The target is nicotinamide-nucleotide amidase from Sphingobacterium.

Target sequence: MKRKIDEPAMHRCGEYLAERGLKLMCAESMTAGFLSSTWALEVCSGNYYLGSIVCYDDSIKKNLLGIPQSILDAHTAESIETTLALVEGLEKLVADADVYVAVTGLAFDSPNPNQHRPVGTVYYVFSYRGKRKVFEKHFEGNAGAILIQTCNSIYADLYKWIQQFN

Starting binder sequence: SKKELLEELEEDFDEIRAQFVRRVRRAAKQAAEAAREEGDEEEAELAPEQAELPLANFNRNLRRIYQQARQSILKSDES

All structures here are models of the binder with its target, and every binding outcome is predicted from them rather than measured.

## Round 1

The binder mutations L9→A, F13→S and R23→S lowered computed binding relative to the starting design, the first baseline. The variant could not be placed reliably. Shortening these helix 1 side chains probably sacrificed L9's contact with target N142, F13's with A143 and G144, and R23's salt bridge to E7.

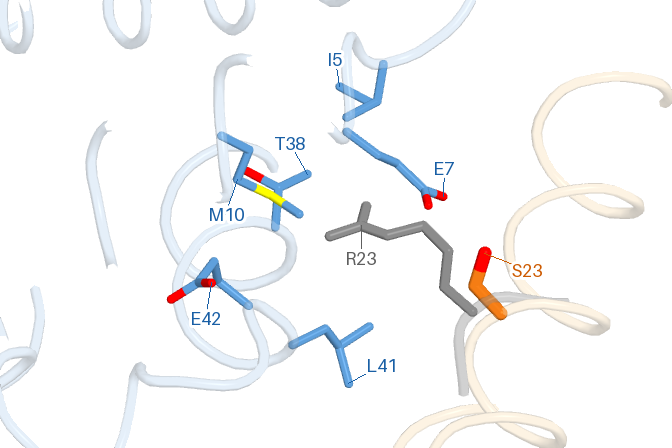
R23→S overlaid on the earlier pose near target I5 and E7, with the old side chain gray, the new one orange and target residues blue. The close-ups each come from a single predicted structure, whose polar contacts are dashed; the description keeps to bonds found in a majority of the models.

## Round 2

Computed binding went down with F20→Y and Q68→L, and the pose was uncertain. Tyrosine added a hydroxyl to a ring lying against target S37 and L41, while leucine could not reproduce the hydrogen bond from Q68, on helix 2, to target Y56.

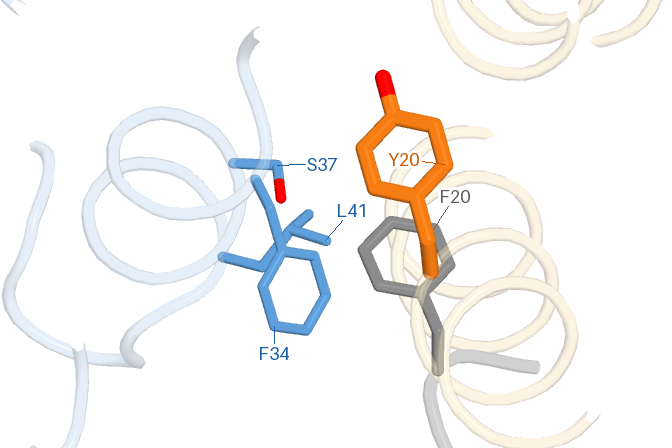
F20→Y beside target F34, S37 and L41.

## Round 3

With D12→Y, F58→M and A69→V, computed binding fell, and no dependable pose emerged. D12 had hydrogen-bonded to target N142, F58 had touched F34 and S37, and A69 had rested against F108. Losing the carboxylate, losing the ring or crowding F108 could each have contributed.

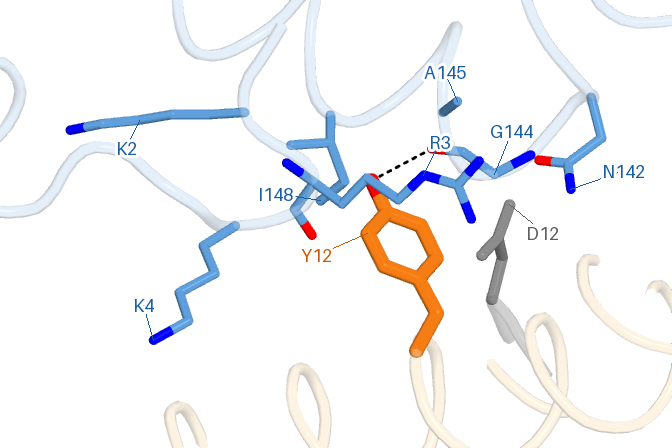
D12→Y near target R3, N142 and G144.

## Round 4

R23→M and S76→K raised computed binding sharply and were carried forward. Methionine gave up the salt bridge to target E7 but still touched I5 and E7 and also reached M10, suggesting that this site suits a flexible nonpolar chain. Binder Q19 gained a hydrogen bond to E7. K76 only grazed target D109, although its share was not tested separately.

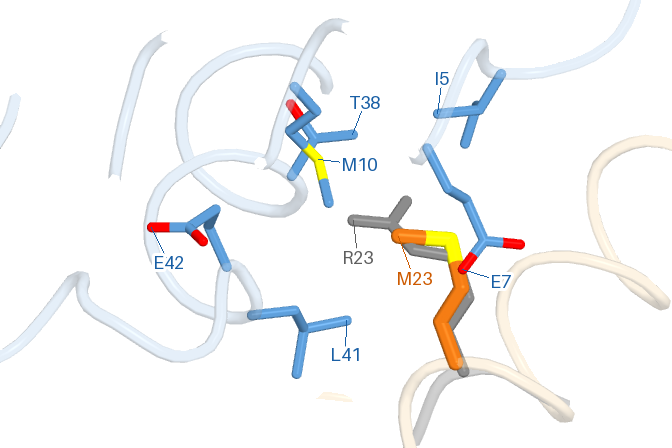
R23→M among target I5, E7 and M10.

## Round 5

E8→A, N61→H and A69→P sent computed binding far below the new baseline. Position 8 lost a marginal contact, and position 61 moved from target A32 to G33. P69 still met target F108, but proline may have strained helix 2. Binder L9 and D12 also lost, respectively, their contact and hydrogen bond with target N142.

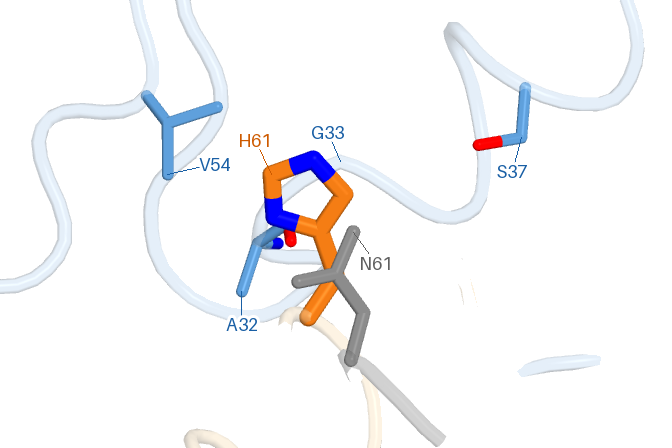
N61→H near target A32 and G33.

## Round 6

Computed binding dropped steeply after F20→H, M23→Y and A69→L, leaving the pose unresolved. Histidine brought polarity beside target L41, tyrosine put a rigid ring where methionine had fitted against I5 and M10, and leucine added bulk beside F108. Any of these might have disturbed the fit.

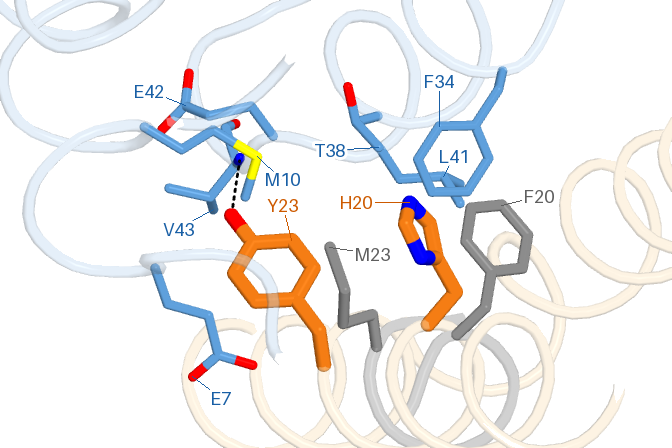
M23→Y and F20→H near target E7, M10, T38 and L41.

## Round 7

I16→L, F58→W and Q68→V produced a large fall in computed binding, with no trustworthy pose. I16 had nestled against target F34, G144 and I148, where leucine's different branching may fit poorly. Tryptophan enlarged a ring that also met F34, and valine removed the group that hydrogen-bonded to target Y56.

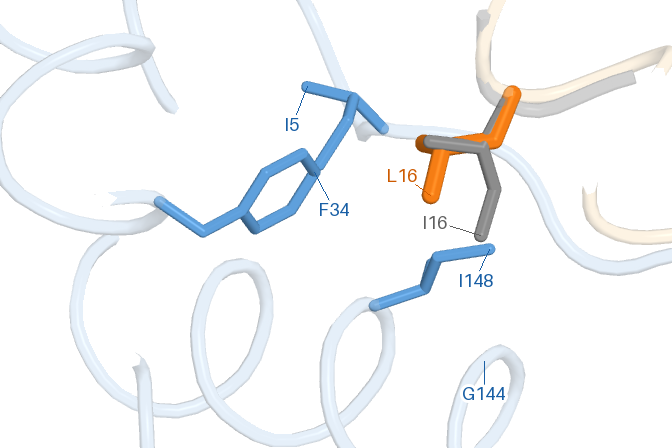
I16→L against target F34, G144 and I148.

## Round 8

Computed binding went down for Q19→Y with M23→H. Tyrosine touched target I5, E7, M10 and T38 but lacked glutamine's hydrogen bonds to E7 and the I5 backbone. Histidine hydrogen-bonded to E7 yet left I5 and M10. The binder shifted, breaking R26's salt bridge to target E7 and S72's bond to the D109 backbone, losses that apparently outweighed the new contacts.

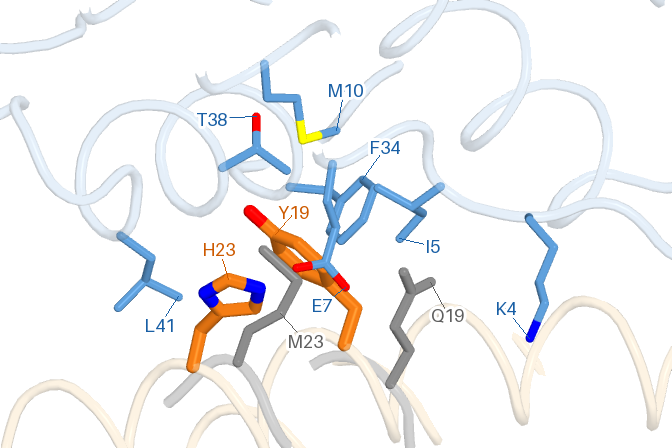
Q19→Y and M23→H near target I5, E7 and M10.

## Round 9

L9→M and F13→L cut computed binding heavily, and the binder's placement was unclear. Both mutations kept nonpolar character, so shape may matter along target N142, A143 and G144. A flat ring could cover the small alanine and glycine better than leucine does.

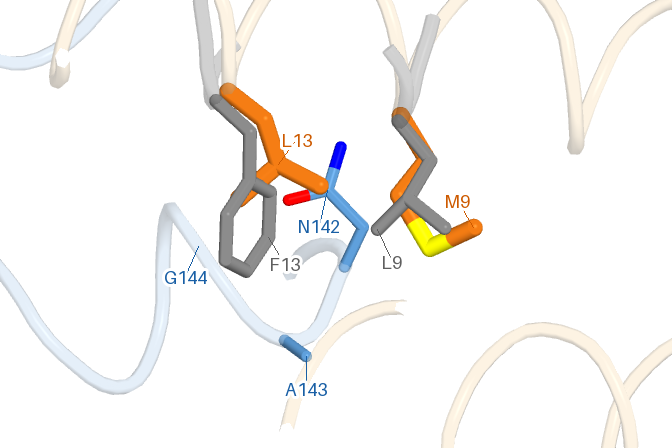
L9→M and F13→L beside target N142, A143 and G144.

## Round 10

After E8→F, Q19→M and A27→P, computed binding was far lower and no pose was convincing. E8 and A27 had scarcely touched the target. The likelier costs were the loss of Q19's amide, which bonded to target I5 and E7, and a proline within helix 1.

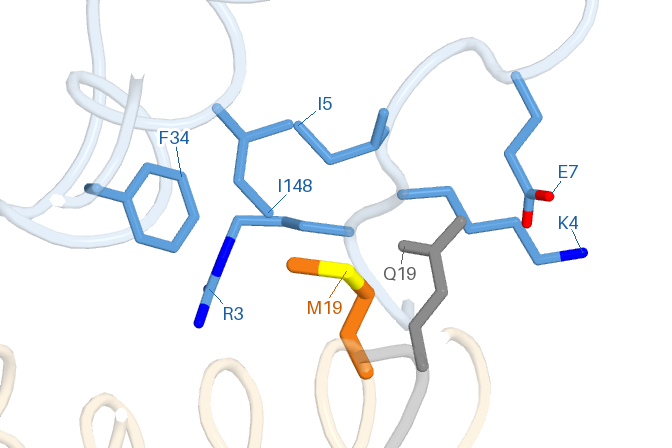
Q19→M near target K4, I5 and E7.

## Round 11

Q19→N and S72→P also brought computed binding down sharply, without a reliable pose. Asparagine kept the amide but may have been too short to reach target I5 and E7. Proline removed the hydroxyl at a position that had hydrogen-bonded to target D109, and could have distorted helix 2.

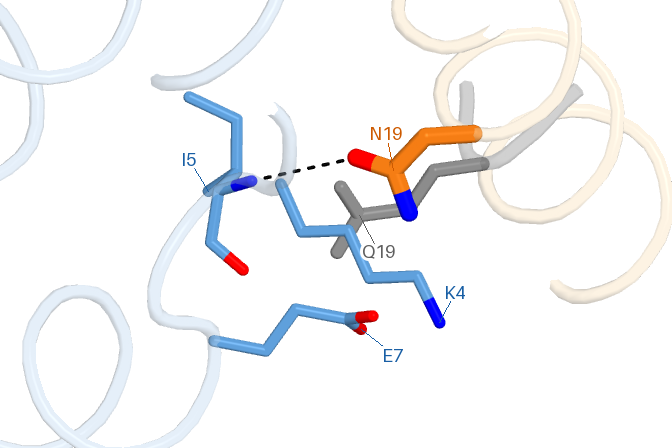
Q19→N beside target K4, I5 and E7.

## Round 12

A steep decline in computed binding followed I16→L, R26→G and A69→S, and the pose remained undetermined. Glycine eliminated the salt bridge to target E7, and serine put a hydroxyl beside F108. I16→L again belonged to a losing combination but was never tested alone.

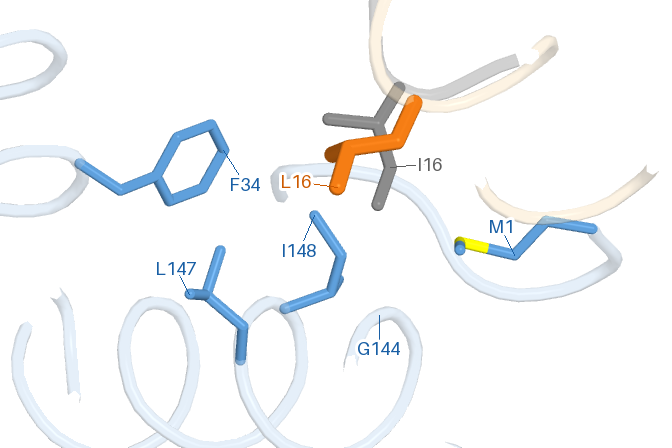
I16→L near target F34, G144, L147 and I148.

## Round 13

Q30→R and P54→R raised computed binding and entered the baseline. R30, like glutamine, only brushed target V43, whereas R54 reached L41, which proline had not. That contact may have helped, as may removing a proline from helix 2.

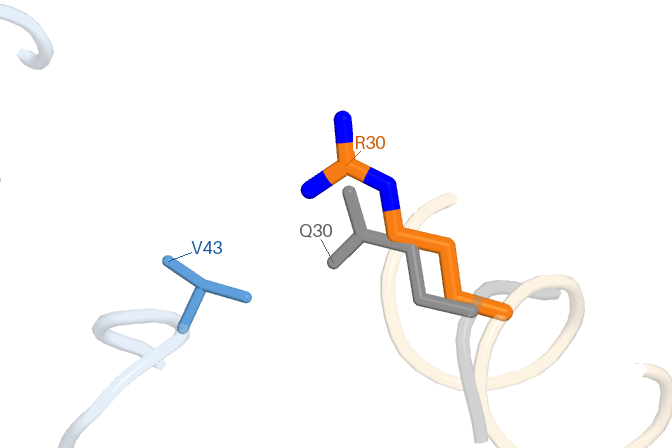
Q30→R next to target V43.

## Round 14

With F13→M and F20→W, computed binding fell a long way. Methionine stayed against target A143 and G144 but lost phenylalanine's contact with L147. Tryptophan added target F34 and T38 to the S37 and L41 contacts, while binder R54 left L41 and Q19 lost its bond to E7. Every variant lacking F13 had now fared worse, casting suspicion on that mutation.

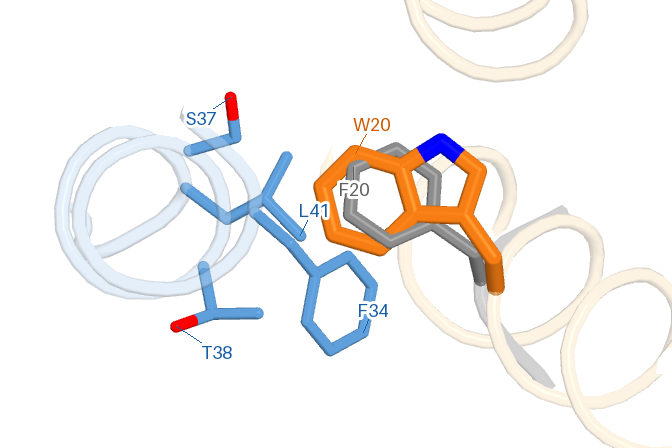
F20→W against target F34, S37, T38 and L41.

## Round 15

Computed binding went up with V24→L, L62→F and I65→F, and all were kept. L24 retained the contact with target L41. F62 reached target F34, which leucine no longer steadily touched. F65 left target A32 for A107, F108 and A143 while keeping L147, so the larger rings plausibly filled this nonpolar surface better. Binder R30 also gained a hydrogen bond to the target L41 backbone, although R54 lost its L41 contact.

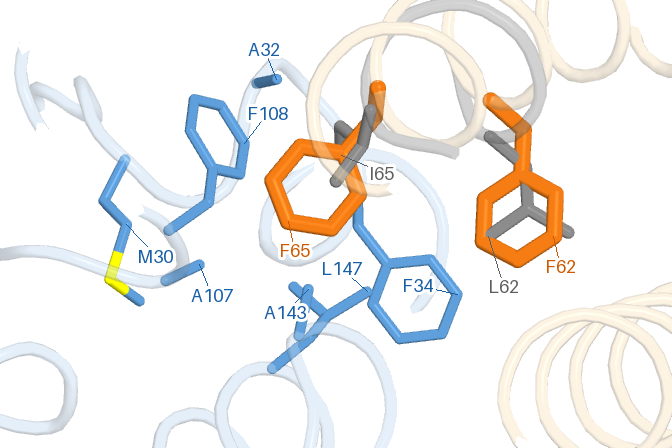
I65→F and L62→F among target F34, A107, F108, A143 and L147.

## Round 16

E8→D, F20→W and R25→D increased computed binding and formed the next baseline. Tryptophan preserved the contacts with target S37, T38 and L41 and added a hydrogen bond to T38, which phenylalanine cannot donate. D8 only skimmed target N142, and position 25 stayed off the interface. W20 was thus the likeliest contributor, which would point to F13→M as the liability in round 14, although the backgrounds differed.

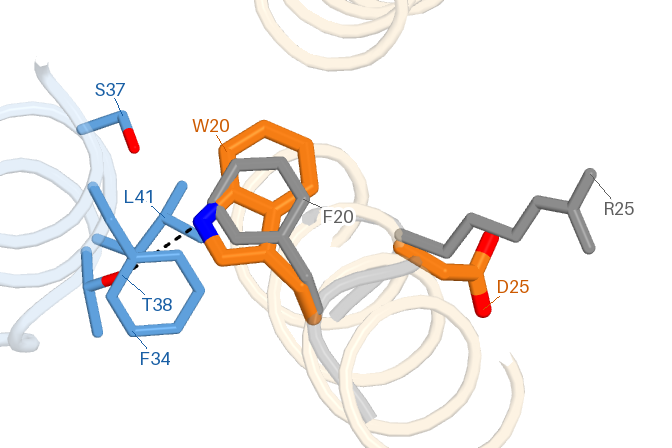
F20→W and R25→D, with target F34, S37, T38 and L41.

## Round 17

W20→L and F65→Y lowered computed binding greatly. Leucine kept only target L41, losing S37, T38 and the hydrogen bond, and binder D12 lost its salt bridge to target R3. Tyrosine retained the ring's contacts and bonded to the target A143 backbone, so the shrinkage at position 20 was the more probable cause.

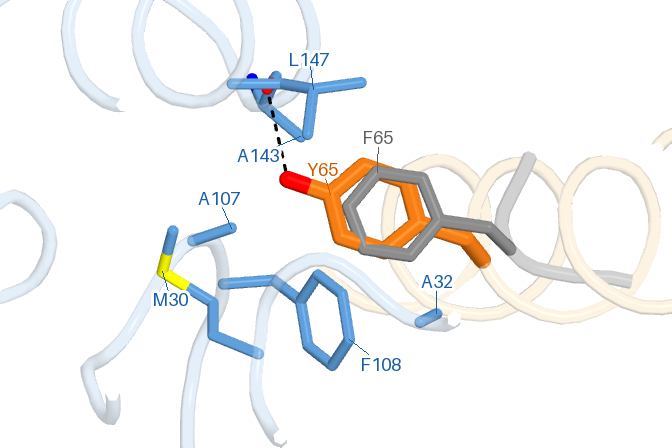
F65→Y near target A107, F108, A143 and L147.

## Final design

The round 16 design was the best overall, with a confidently modelled interface and computed binding far above the start. It carried E8→D, F20→W, R23→M, V24→L, R25→D, Q30→R, P54→R, L62→F, I65→F and S76→K.

Final binder sequence: SKKELLEDLEEDFDEIRAQWVRMLDRAAKRAAEAAREEGDEEEAELAPEQAELRLANFNRNFRRFYQQARQSILKKDES

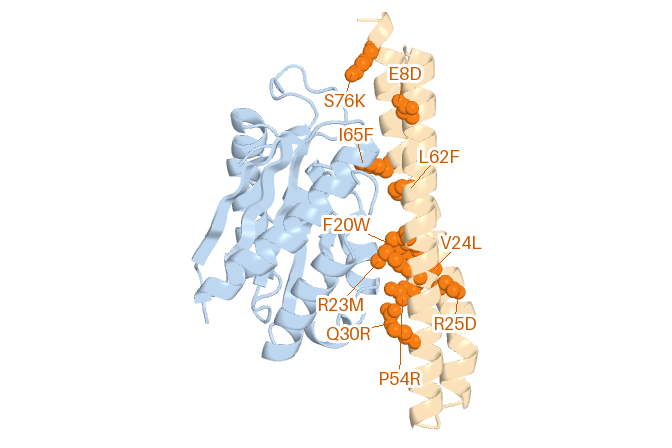
The final complex, with the target pale blue, the binder pale orange and side chains that differ from the start as orange spheres.

Because mutations were always combined, individual preferences remain inferences. The predictions favor a nonpolar core rich in aromatic rings. On helix 1, this means F13 over target A143 and G144, I16 against F34 and I148, W20 bonded to T38, flexible M23 beside I5 and M10, and L24 against L41. On helix 2, it means F58 and F62 against target F34, F65 against A107, F108 and L147, and a small A69 beside F108.

Around that core, the predictions favor polar side chains that reach their partners: binder D12 to target R3 and N142, Q19 to the R3 and I5 backbone, R26 to E7, R30 to the L41 backbone, Q68 to Y56 and S72 to the D109 backbone. They argue against new helical prolines, removing those polar groups, replacing F13, shrinking position 20 or enlarging position 69, and they give no support even to the conservative I16→L.